Nanobody variants against a putative toxin from Bacteroidota

The target was a putative toxin-antitoxin system toxin component from Bacteroidota, possibly a single domain of it.

Target sequence: MLRWYIICKENDWQSFSVLKQQLPGTDYVGNDLYVFNTLGNKYRLIARIFFNPRTIFVKFIGTHADYDRVRLSDL

Starting nanobody, numbered sequentially along the chain: QVQLVETGGGLVQPGGSLRLSCTASGFTISTQWMTWYRQAPGKQRELVAVINSRGDDTNYTDSVRGRFTISRDNTKNMVYLQMNSLKPEDTAVYYCNVLLGYSWGQGTQVTVSS

Modelled complex:
């Protein structure tokens, strides 16, 4: 978690491909939402991310079981 | 060994339909969000659709919304993509994968041409 936060804070990504180079455990899931594996794949984090200027809104953090209840349309 | 095998691709006329299937082996998909991606020649692989582990929430890239439907059958360990109203710009190799997965199959070719 802290490593994810530091990488996000210290970087101004211009695109998803740049973001993925720095955070390889990332996928896009539509509607500007991105999913991350964090802390050795124990947690999933979902954030809405805009590029230029880079803006990040954390929408969900949870275990794999917790994220099973997430609805992307509600974020 | 984790494997994903995509089938159901082919040549179809614009306006036609195809149903793609993805068979997973070496793991159960029942706890996994599953995705379809596509890659046209000379382009990067792009998201097409995503479905949660239960199958009750989905999302799509804008260019396919309303035309494509992702679904799953956890008892058969399979994921599907129903593609309706196909357009030439849908021509690509289609891949399924686990969300955040790194094991890619060979994909299945979809060609939409008059």
């Amino acid at each position: 978690m802290l490593r994810w936060y530091i990488i996000c804070k210290e970087n101004d990504w211009q695109s998803f491909s740049v973001l993925k180079q720095q955070l390889p455990g990332t996928d896009y899931v539509g509607n500007d939402l991105y999913v991350f594996n964090t802390l050795g794949n124990k947690y999933r984090l979902i954030a809405r991310i805009f590029f230029n200027p880079r803006t990040i809104f954390v929408k969900f953090i949870g275990t794999h079981a917790d994220y099973d209840r997430v609805r992307l349309s509600d974020l | 060994q984790v494997q994903l095998v995509e089938t159901g691709g082919g040549l179809v006329q614009p306006g036609g339909s195809l149903r793609l299937s993805c068979t997973a082996s070496g793991f159960t998909i029942s706890t996994q969000w599953m995705t379809w991606y596509r890659q046209a020649p000379g382009k990067q692989r792009e998201l097409v659709a995503v479905i949660n582990s239960r199958g009750d929430d989905t999302n799509y890239t804008d260019s396919v919304r309303g035309r494509f439907t992702i679904s799953r059958d956890n008892t058969k360990n399979m994921v599907y993509l129903q593609m309706n109203s196909l357009k030439p710009e849908d021509t690509a190799v289609y891949y399924c994968n686990v969300l955040l997965g790194y094991s890619w199959g060979q994909g299945t070719q979809v060609t939409v041409s008059s």

All structures and effects on binding described here were computed by a model, and none was measured.

The first variant had valine in place of Leu99, in the binder's CDR3, and scored about level with the starting design, which remained the template. Leucine had rested against the target's strand residues Asp27, Val29 and Val35. The shorter valine reached only the two valines, and the binder's framework Tyr37 lost its hydrogen bond to the target's Asp27. Neither contact seemed to count for much in this design.

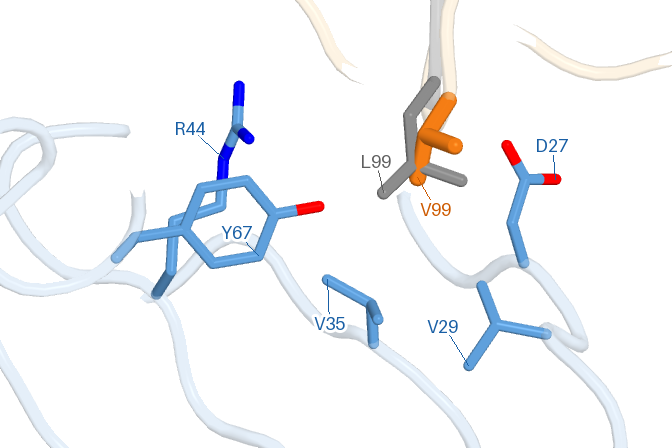
Valine in place of Leu99 near the target's Asp27, Val29 and Val35, with the old side chain gray, the new one orange and target residues blue. Here and below, any dashes link polar atoms that lie close in one sampled model; the description keeps to bonds found in a majority of the models.

Asparagine in place of Asp57, in CDR2, together with methionine in place of Leu100, in CDR3, ranked worse. Asp57 had lain against the target's Arg71 and hydrogen-bonded to the backbone of Leu72, while Leu100 had touched the target's Thr26, Asp27, Asn37 and Arg44. The model could not place this variant reliably. Removing a negative charge beside an arginine may have hurt, but the two mutations could not be separated.

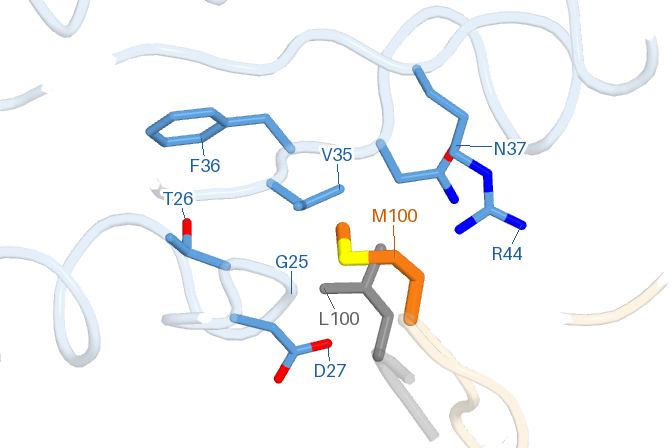
Methionine in place of Leu100, with the target's Thr26, Asp27, Asn37 and Arg44.

With glycine in place of Asp56 and alanine in place of Asp57, predicted affinity fell. Asp56 had formed a salt bridge and a backbone hydrogen bond with the target's Arg71. The pair of mutations removed both carboxylates near that arginine, a plausible reason for the decline, though the modelled complex was too uncertain to confirm it.

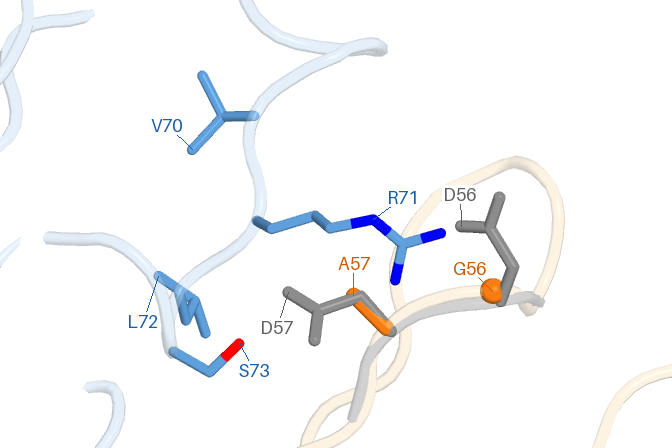
Glycine in place of Asp56 and alanine in place of Asp57, overlaid on the template's pose near the target's Arg71 and Leu72.

A variant with arginine in place of both Trp33, in CDR1, and Leu99 scored above the template and replaced it. Trp33 had simply leaned on the target's Tyr67 and Leu72. Arg33 kept those contacts and added hydrogen bonds to the target's backbone at Tyr67 and Val70, and through its own backbone to Asp68. Arg99 lay along the target's Asp27, Val35, Arg44 and Tyr67, and hydrogen-bonded to Asn37 and the backbone of Gly25 and Val35, at the price of sitting near the like charge of Arg44.

Elsewhere, the binder's Asn52 and Ser53 gained hydrogen bonds to the target's backbone at Arg69 and Asp68 respectively, and Leu100 lost touch with the target's Thr26. Arginine combines a long stem with a tip that donates several hydrogen bonds, which probably suited these polar surfaces. How the gain was divided between the two mutations was unknown.

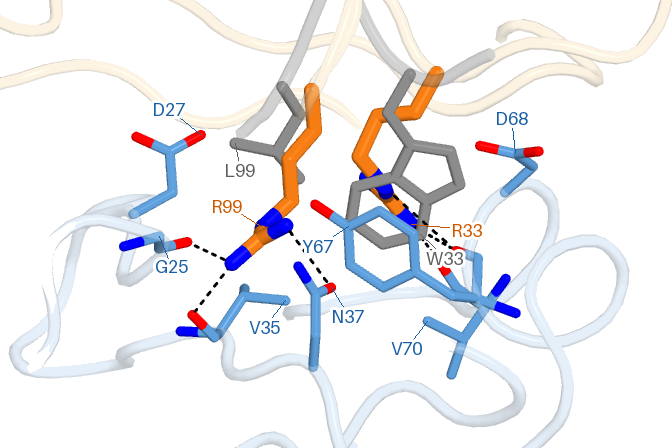
Arginine in place of Trp33 and Leu99, with the target's Gly25, Asp27, Asn37, Tyr67, Asp68 and Val70.

Predicted affinity rose with aspartate in place of Leu100, and this mutation was carried forward. In the two-arginine template, the leucine only grazed the target's Gly25. Aspartate made a salt bridge with the target's Arg44 and a hydrogen bond with Asn41. A nearly idle hydrophobic side chain had thus become a charge partner, and it may also have eased the repulsion between the binder's Arg99 and the target's Arg44.

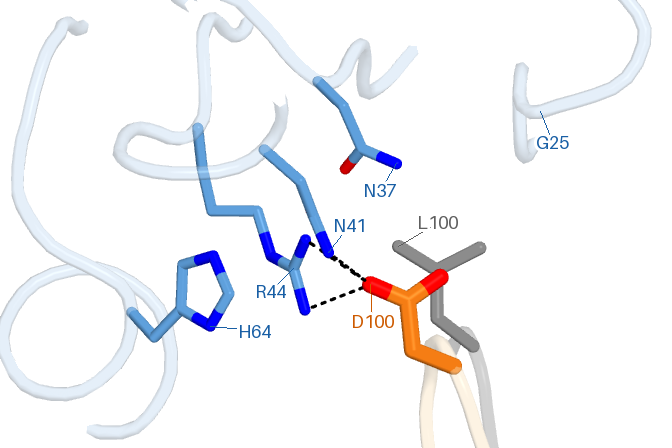
Aspartate in place of Leu100, with the target's Gly25, Asn41 and Arg44.

Tryptophan in place of Asp57 ranked far worse. In the current template, Asp57 sat against the target's Arg71 and hydrogen-bonded to the backbone of Leu72 and Ser73, as well as to the Ser73 side chain. A bulky indole cannot accept hydrogen bonds as a carboxylate does, which may explain why no dependable binding mode emerged.

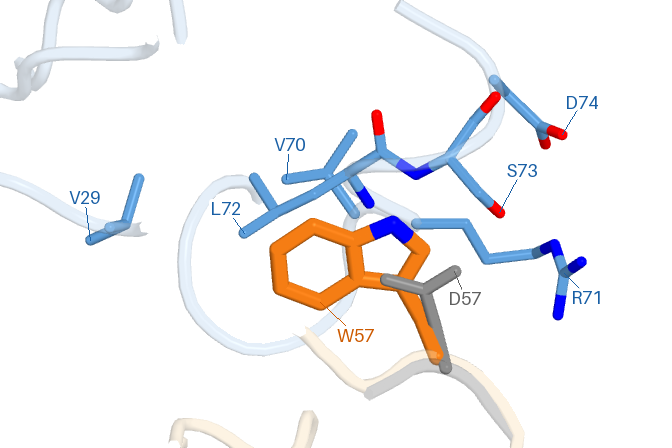
Tryptophan in place of Asp57, overlaid on the template's pose near the target's Arg71, Leu72 and Ser73.

Restoring leucine in place of Arg99 made the nanobody much less likely to bind, by the model. In this template Arg99 formed a salt bridge with the target's Asp27 and hydrogen bonds to Asn37 and the Gly25 backbone. Leucine could supply none of these, and the model no longer settled on a pose. This single reversal showed that the template depended on Arg99, probably for its polar tip.

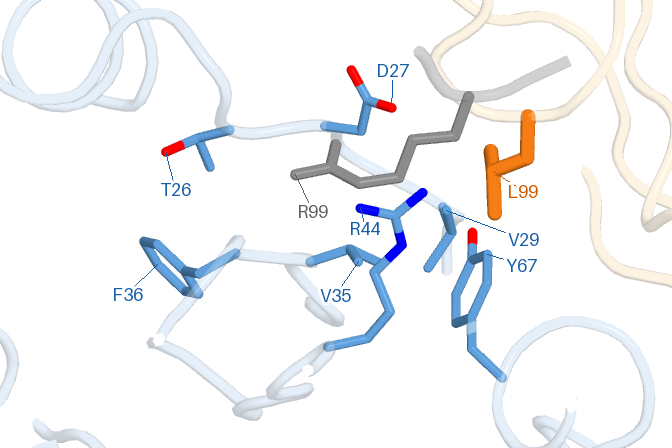
Leucine in place of Arg99, overlaid on the template's pose near the target's Asp27, Val35, Arg44 and Tyr67.

The variant carrying tyrosine in place of Arg33 and isoleucine in place of Asp56 scored far below the template. Its contacts could not be read with confidence. Tyrosine was unlikely to reproduce the bonds from Arg33 to the target's backbone at Tyr67 and Val70, and isoleucine could not keep the salt bridge to the target's Arg71. Either mutation could have been responsible.

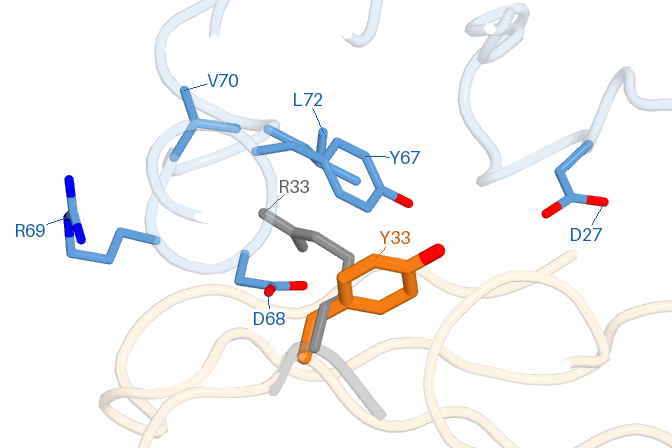
Tyrosine in place of Arg33, overlaid on the template's pose near the target's Tyr67, Asp68 and Val70.

Predicted affinity was also much lower with serine in place of Thr31, in CDR1, and tyrosine in place of Asp56. Thr31 had only brushed the target's Asp68, whereas Asp56 had been paired with the target's Arg71. That cast more suspicion on the tyrosine, whose ring may have crowded the site, but neither mutation was tested alone and the variant had no reliable pose.

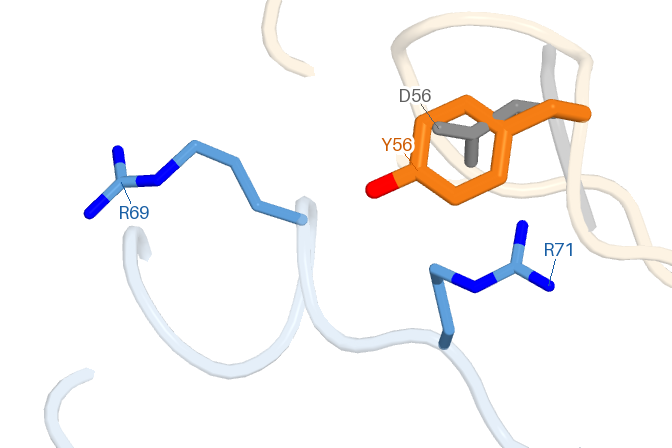
Tyrosine in place of Asp56, overlaid on the template's pose near the target's Arg69 and Arg71.

Proline in place of Arg54, in CDR2, left predicted affinity essentially unchanged and was not kept. Arg54 had formed a salt bridge with the target's Asp68 in the starting design, but had no consistent partner in this template. Proline made only glancing contact with the target's Asp68 and Arg69, while the binder's Asp57 gained a salt bridge to Arg71. The side chain at position 54 appeared to contribute little by this stage.

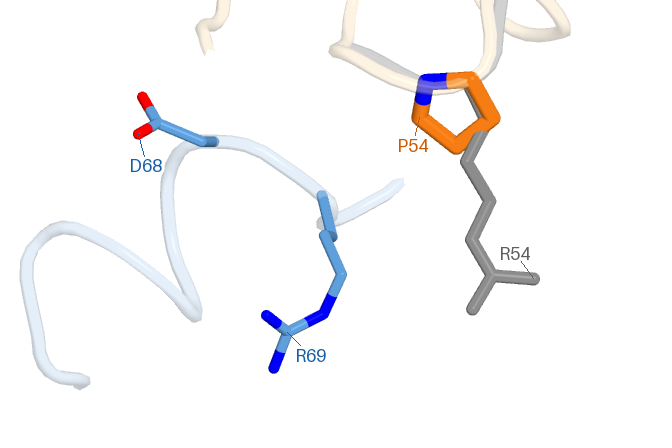
Proline in place of Arg54, with the target's Asp68 and Arg69.

With leucine in place of Arg33, predicted affinity fell sharply. No trustworthy complex was obtained, but the template suggested a reason. Arg33 bonded to the target's backbone at Tyr67 and Val70, where a short helix gives way to a loop and carbonyl groups can welcome a positively charged donor. Leucine offered only hydrophobic contact. This variant established the importance of position 33 on its own.

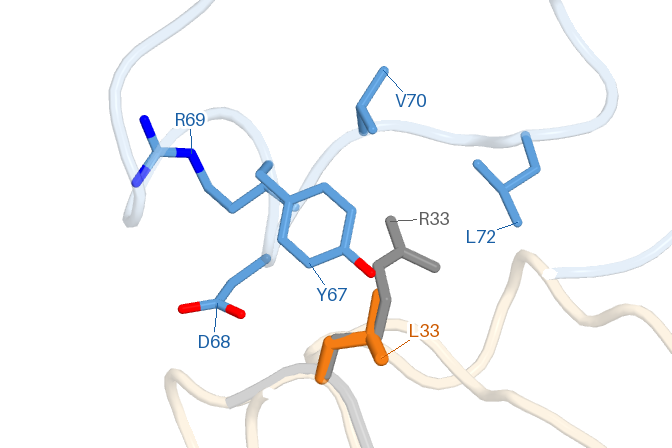
Leucine in place of Arg33, overlaid on the template's pose near the target's Tyr67, Asp68 and Val70.

Phenylalanine in place of Asn59, in CDR2, combined with glutamate in place of Arg99, ranked far worse. Asn59 had hydrogen-bonded to the target's strand backbone at Val29 and Gly30, which a phenyl ring cannot do. Glutamate reversed the charge facing the target's Asp27. Both were plausible liabilities, and the uncertain structure did not distinguish them.

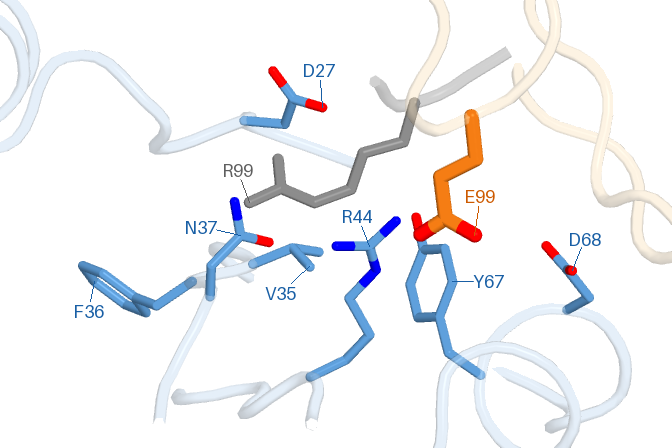
Glutamate in place of Arg99, overlaid on the template's pose near the target's Asp27, Asn37 and Arg44.

Aspartate in place of Gln32, in CDR1, with tryptophan restored in place of Arg33, scored far below the template. Gln32 had been just within reach of the target's Asp68, so aspartate probably brought like charges together. Tryptophan gave up the arginine's bonds to the target's backbone. The model found no firm placement, and the loss could not be assigned to either mutation.

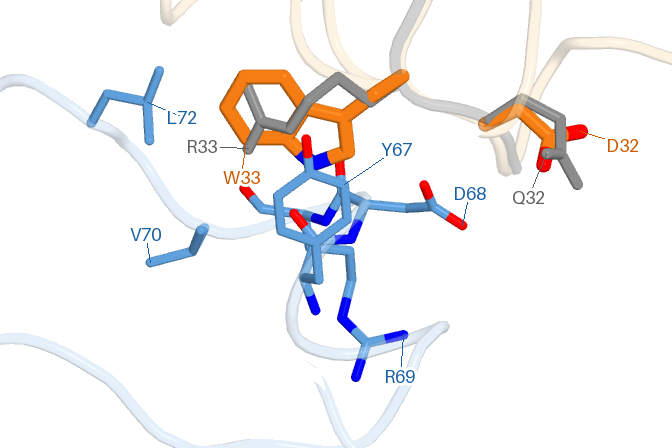
Aspartate in place of Gln32 and tryptophan in place of Arg33, overlaid on the template's pose near the target's Tyr67, Asp68 and Val70.

Glutamate in place of Asp57 gave a much lower predicted affinity. The mutation preserved the charge and added just one methylene group, yet the pose became uncertain. The hydrogen bonds to the target's Leu72 and Ser73 apparently required a carboxylate at exactly the reach of aspartate. Together with the tryptophan result, this suggested that size mattered here as well as chemistry.

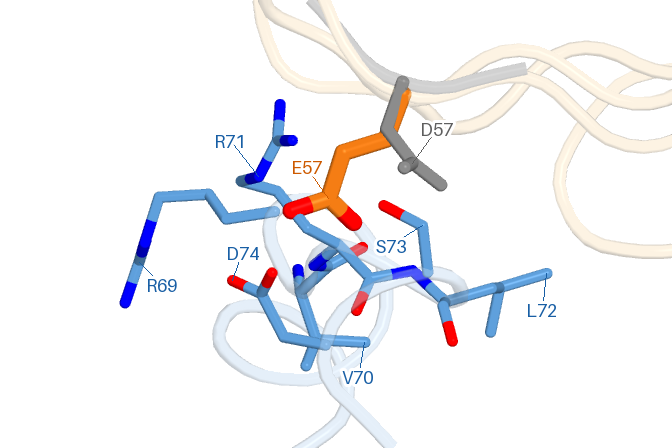
Glutamate in place of Asp57, overlaid on the template's pose near the target's Arg71, Leu72 and Ser73.

A variant with phenylalanine in place of Gln32 and tyrosine in place of Asn52, in CDR2, was far less likely to bind, by the model. Gln32 had contributed little contact, but Asn52 had hydrogen-bonded to the target's backbone at Arg69. Losing that bond or fitting two rings beside the target's helix could have caused the drop; without a reliable structure, both remained conjecture.

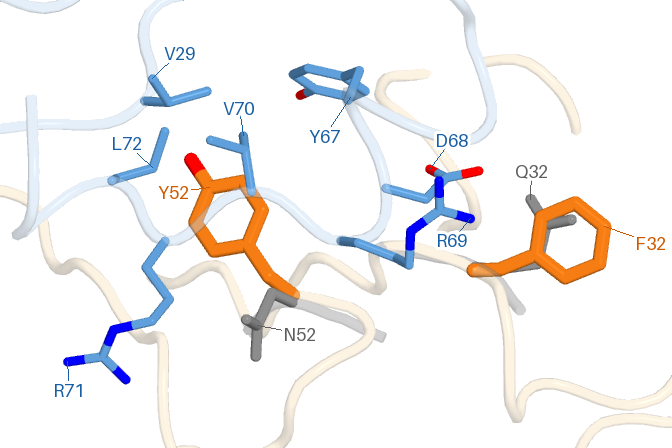
Phenylalanine in place of Gln32 and tyrosine in place of Asn52, overlaid on the template's pose near the target's Asp68 and Arg69.

Glutamate in place of Asn59 ranked far worse. The asparagine amide can both donate and accept hydrogen bonds, which suited the target's backbone at Val29 and Gly30. Glutamate is longer and its carboxylate can only accept, so it probably matched that strand poorly, although the model gave no clear pose to check.

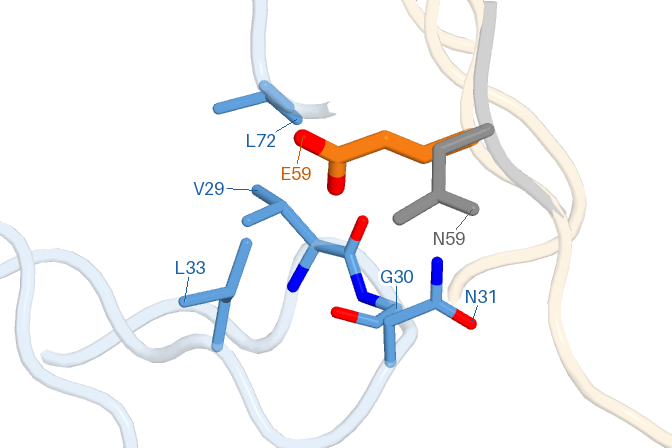
Glutamate in place of Asn59, overlaid on the template's pose near the target's Val29, Gly30 and Asn31.

Predicted affinity fell steeply when glutamate stood in place of Arg99 as the only mutation. An acid might have paired with the target's Arg44, but it would also have faced Asp27 and could not donate a hydrogen bond to the Gly25 backbone. The complex was again poorly defined. This mutation alone was enough to explain a loss like that of the earlier variant pairing it with Phe59.

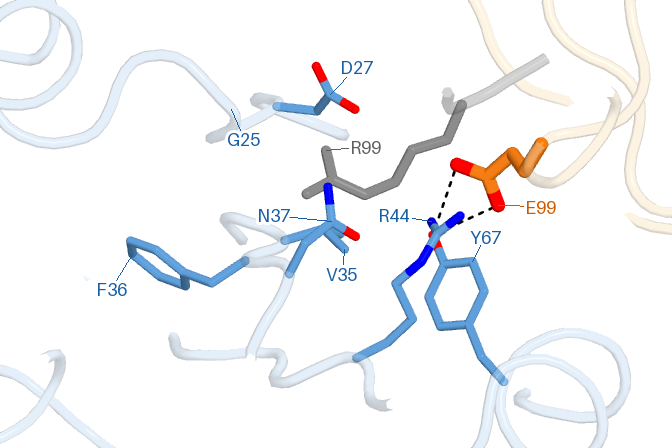
Glutamate in place of Arg99, with the target's Gly25, Asp27, Asn37 and Arg44.

Arginine in place of Gln32, together with glycine in place of Asp56, scored above the template, and both mutations were kept. Arg32 turned a marginal contact with the target's Asp68 into a salt bridge. Gly56 gave up the salt bridge to the target's Arg71 but retained the backbone hydrogen bond, and the binder's Asp57 took over the charge pairing. The earlier Gly56 variant had also lacked Asp57, so it had no such substitute. Neither mutation was isolated, leaving the credit undivided.

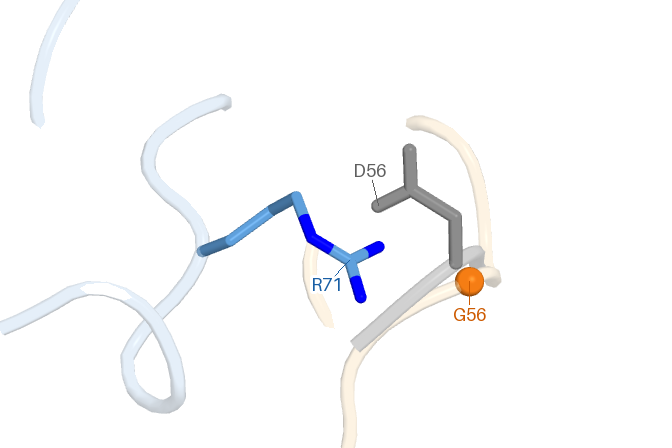
Glycine in place of Asp56, with the target's Arg71.

This variant was the best design overall. It carried Arg32, Arg33, Gly56, Arg99 and Asp100, ranked far better than the starting nanobody, and had a confidently predicted interface.

Final sequence: QVQLVETGGGLVQPGGSLRLSCTASGFTISTRRMTWYRQAPGKQRELVAVINSRGGDTNYTDSVRGRFTISRDNTKNMVYLQMNSLKPEDTAVYYCNVRDGYSWGQGTQVTVSS

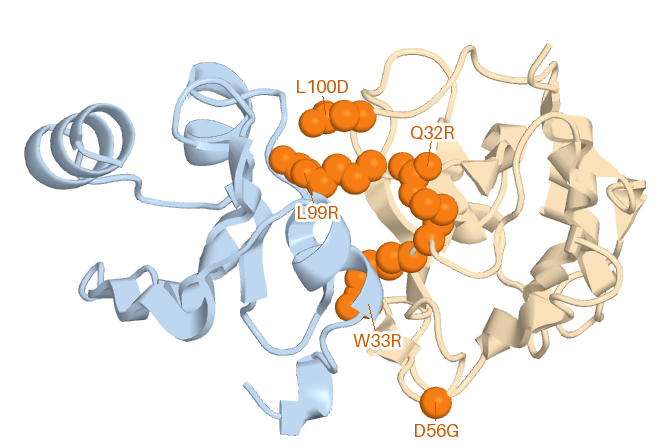
The whole final complex, with the target pale blue, the binder pale orange and side chains that differ from the start as orange spheres.

The predictions favored a binder that met two patches of this target with well-placed charges and hydrogen bonds. On the target's strands, they favored arginine at binder position 99, reaching Asp27, Asn37 and nearby backbone, with aspartate at 100 to pair with Arg44. Asparagine at binder position 59 suited the backbone around the target's Val29. In the final model, the framework residues Tyr37, Leu47 and Asp62 added contacts with the target's Asp27 to Val29, though none was varied.

Along the target's stretch from Tyr67 to Ser73, the predictions favored arginine at binder position 33 for the backbone and aspartate at 57 for Arg71, Leu72 and Ser73. The binder's Asn52 and Ser53 supplied further bonds to the target's backbone. Arginine at 32, facing the target's Asp68, was favored in combination with glycine at 56, while position 54 tolerated proline. Once this network was in place, the predictions disfavored leucine at 33 or 99, glutamate at 57, 59 or 99, and tryptophan at 57. Bulky residues at 52 or 56 also appeared only in lower-ranking variants, though always alongside a second mutation.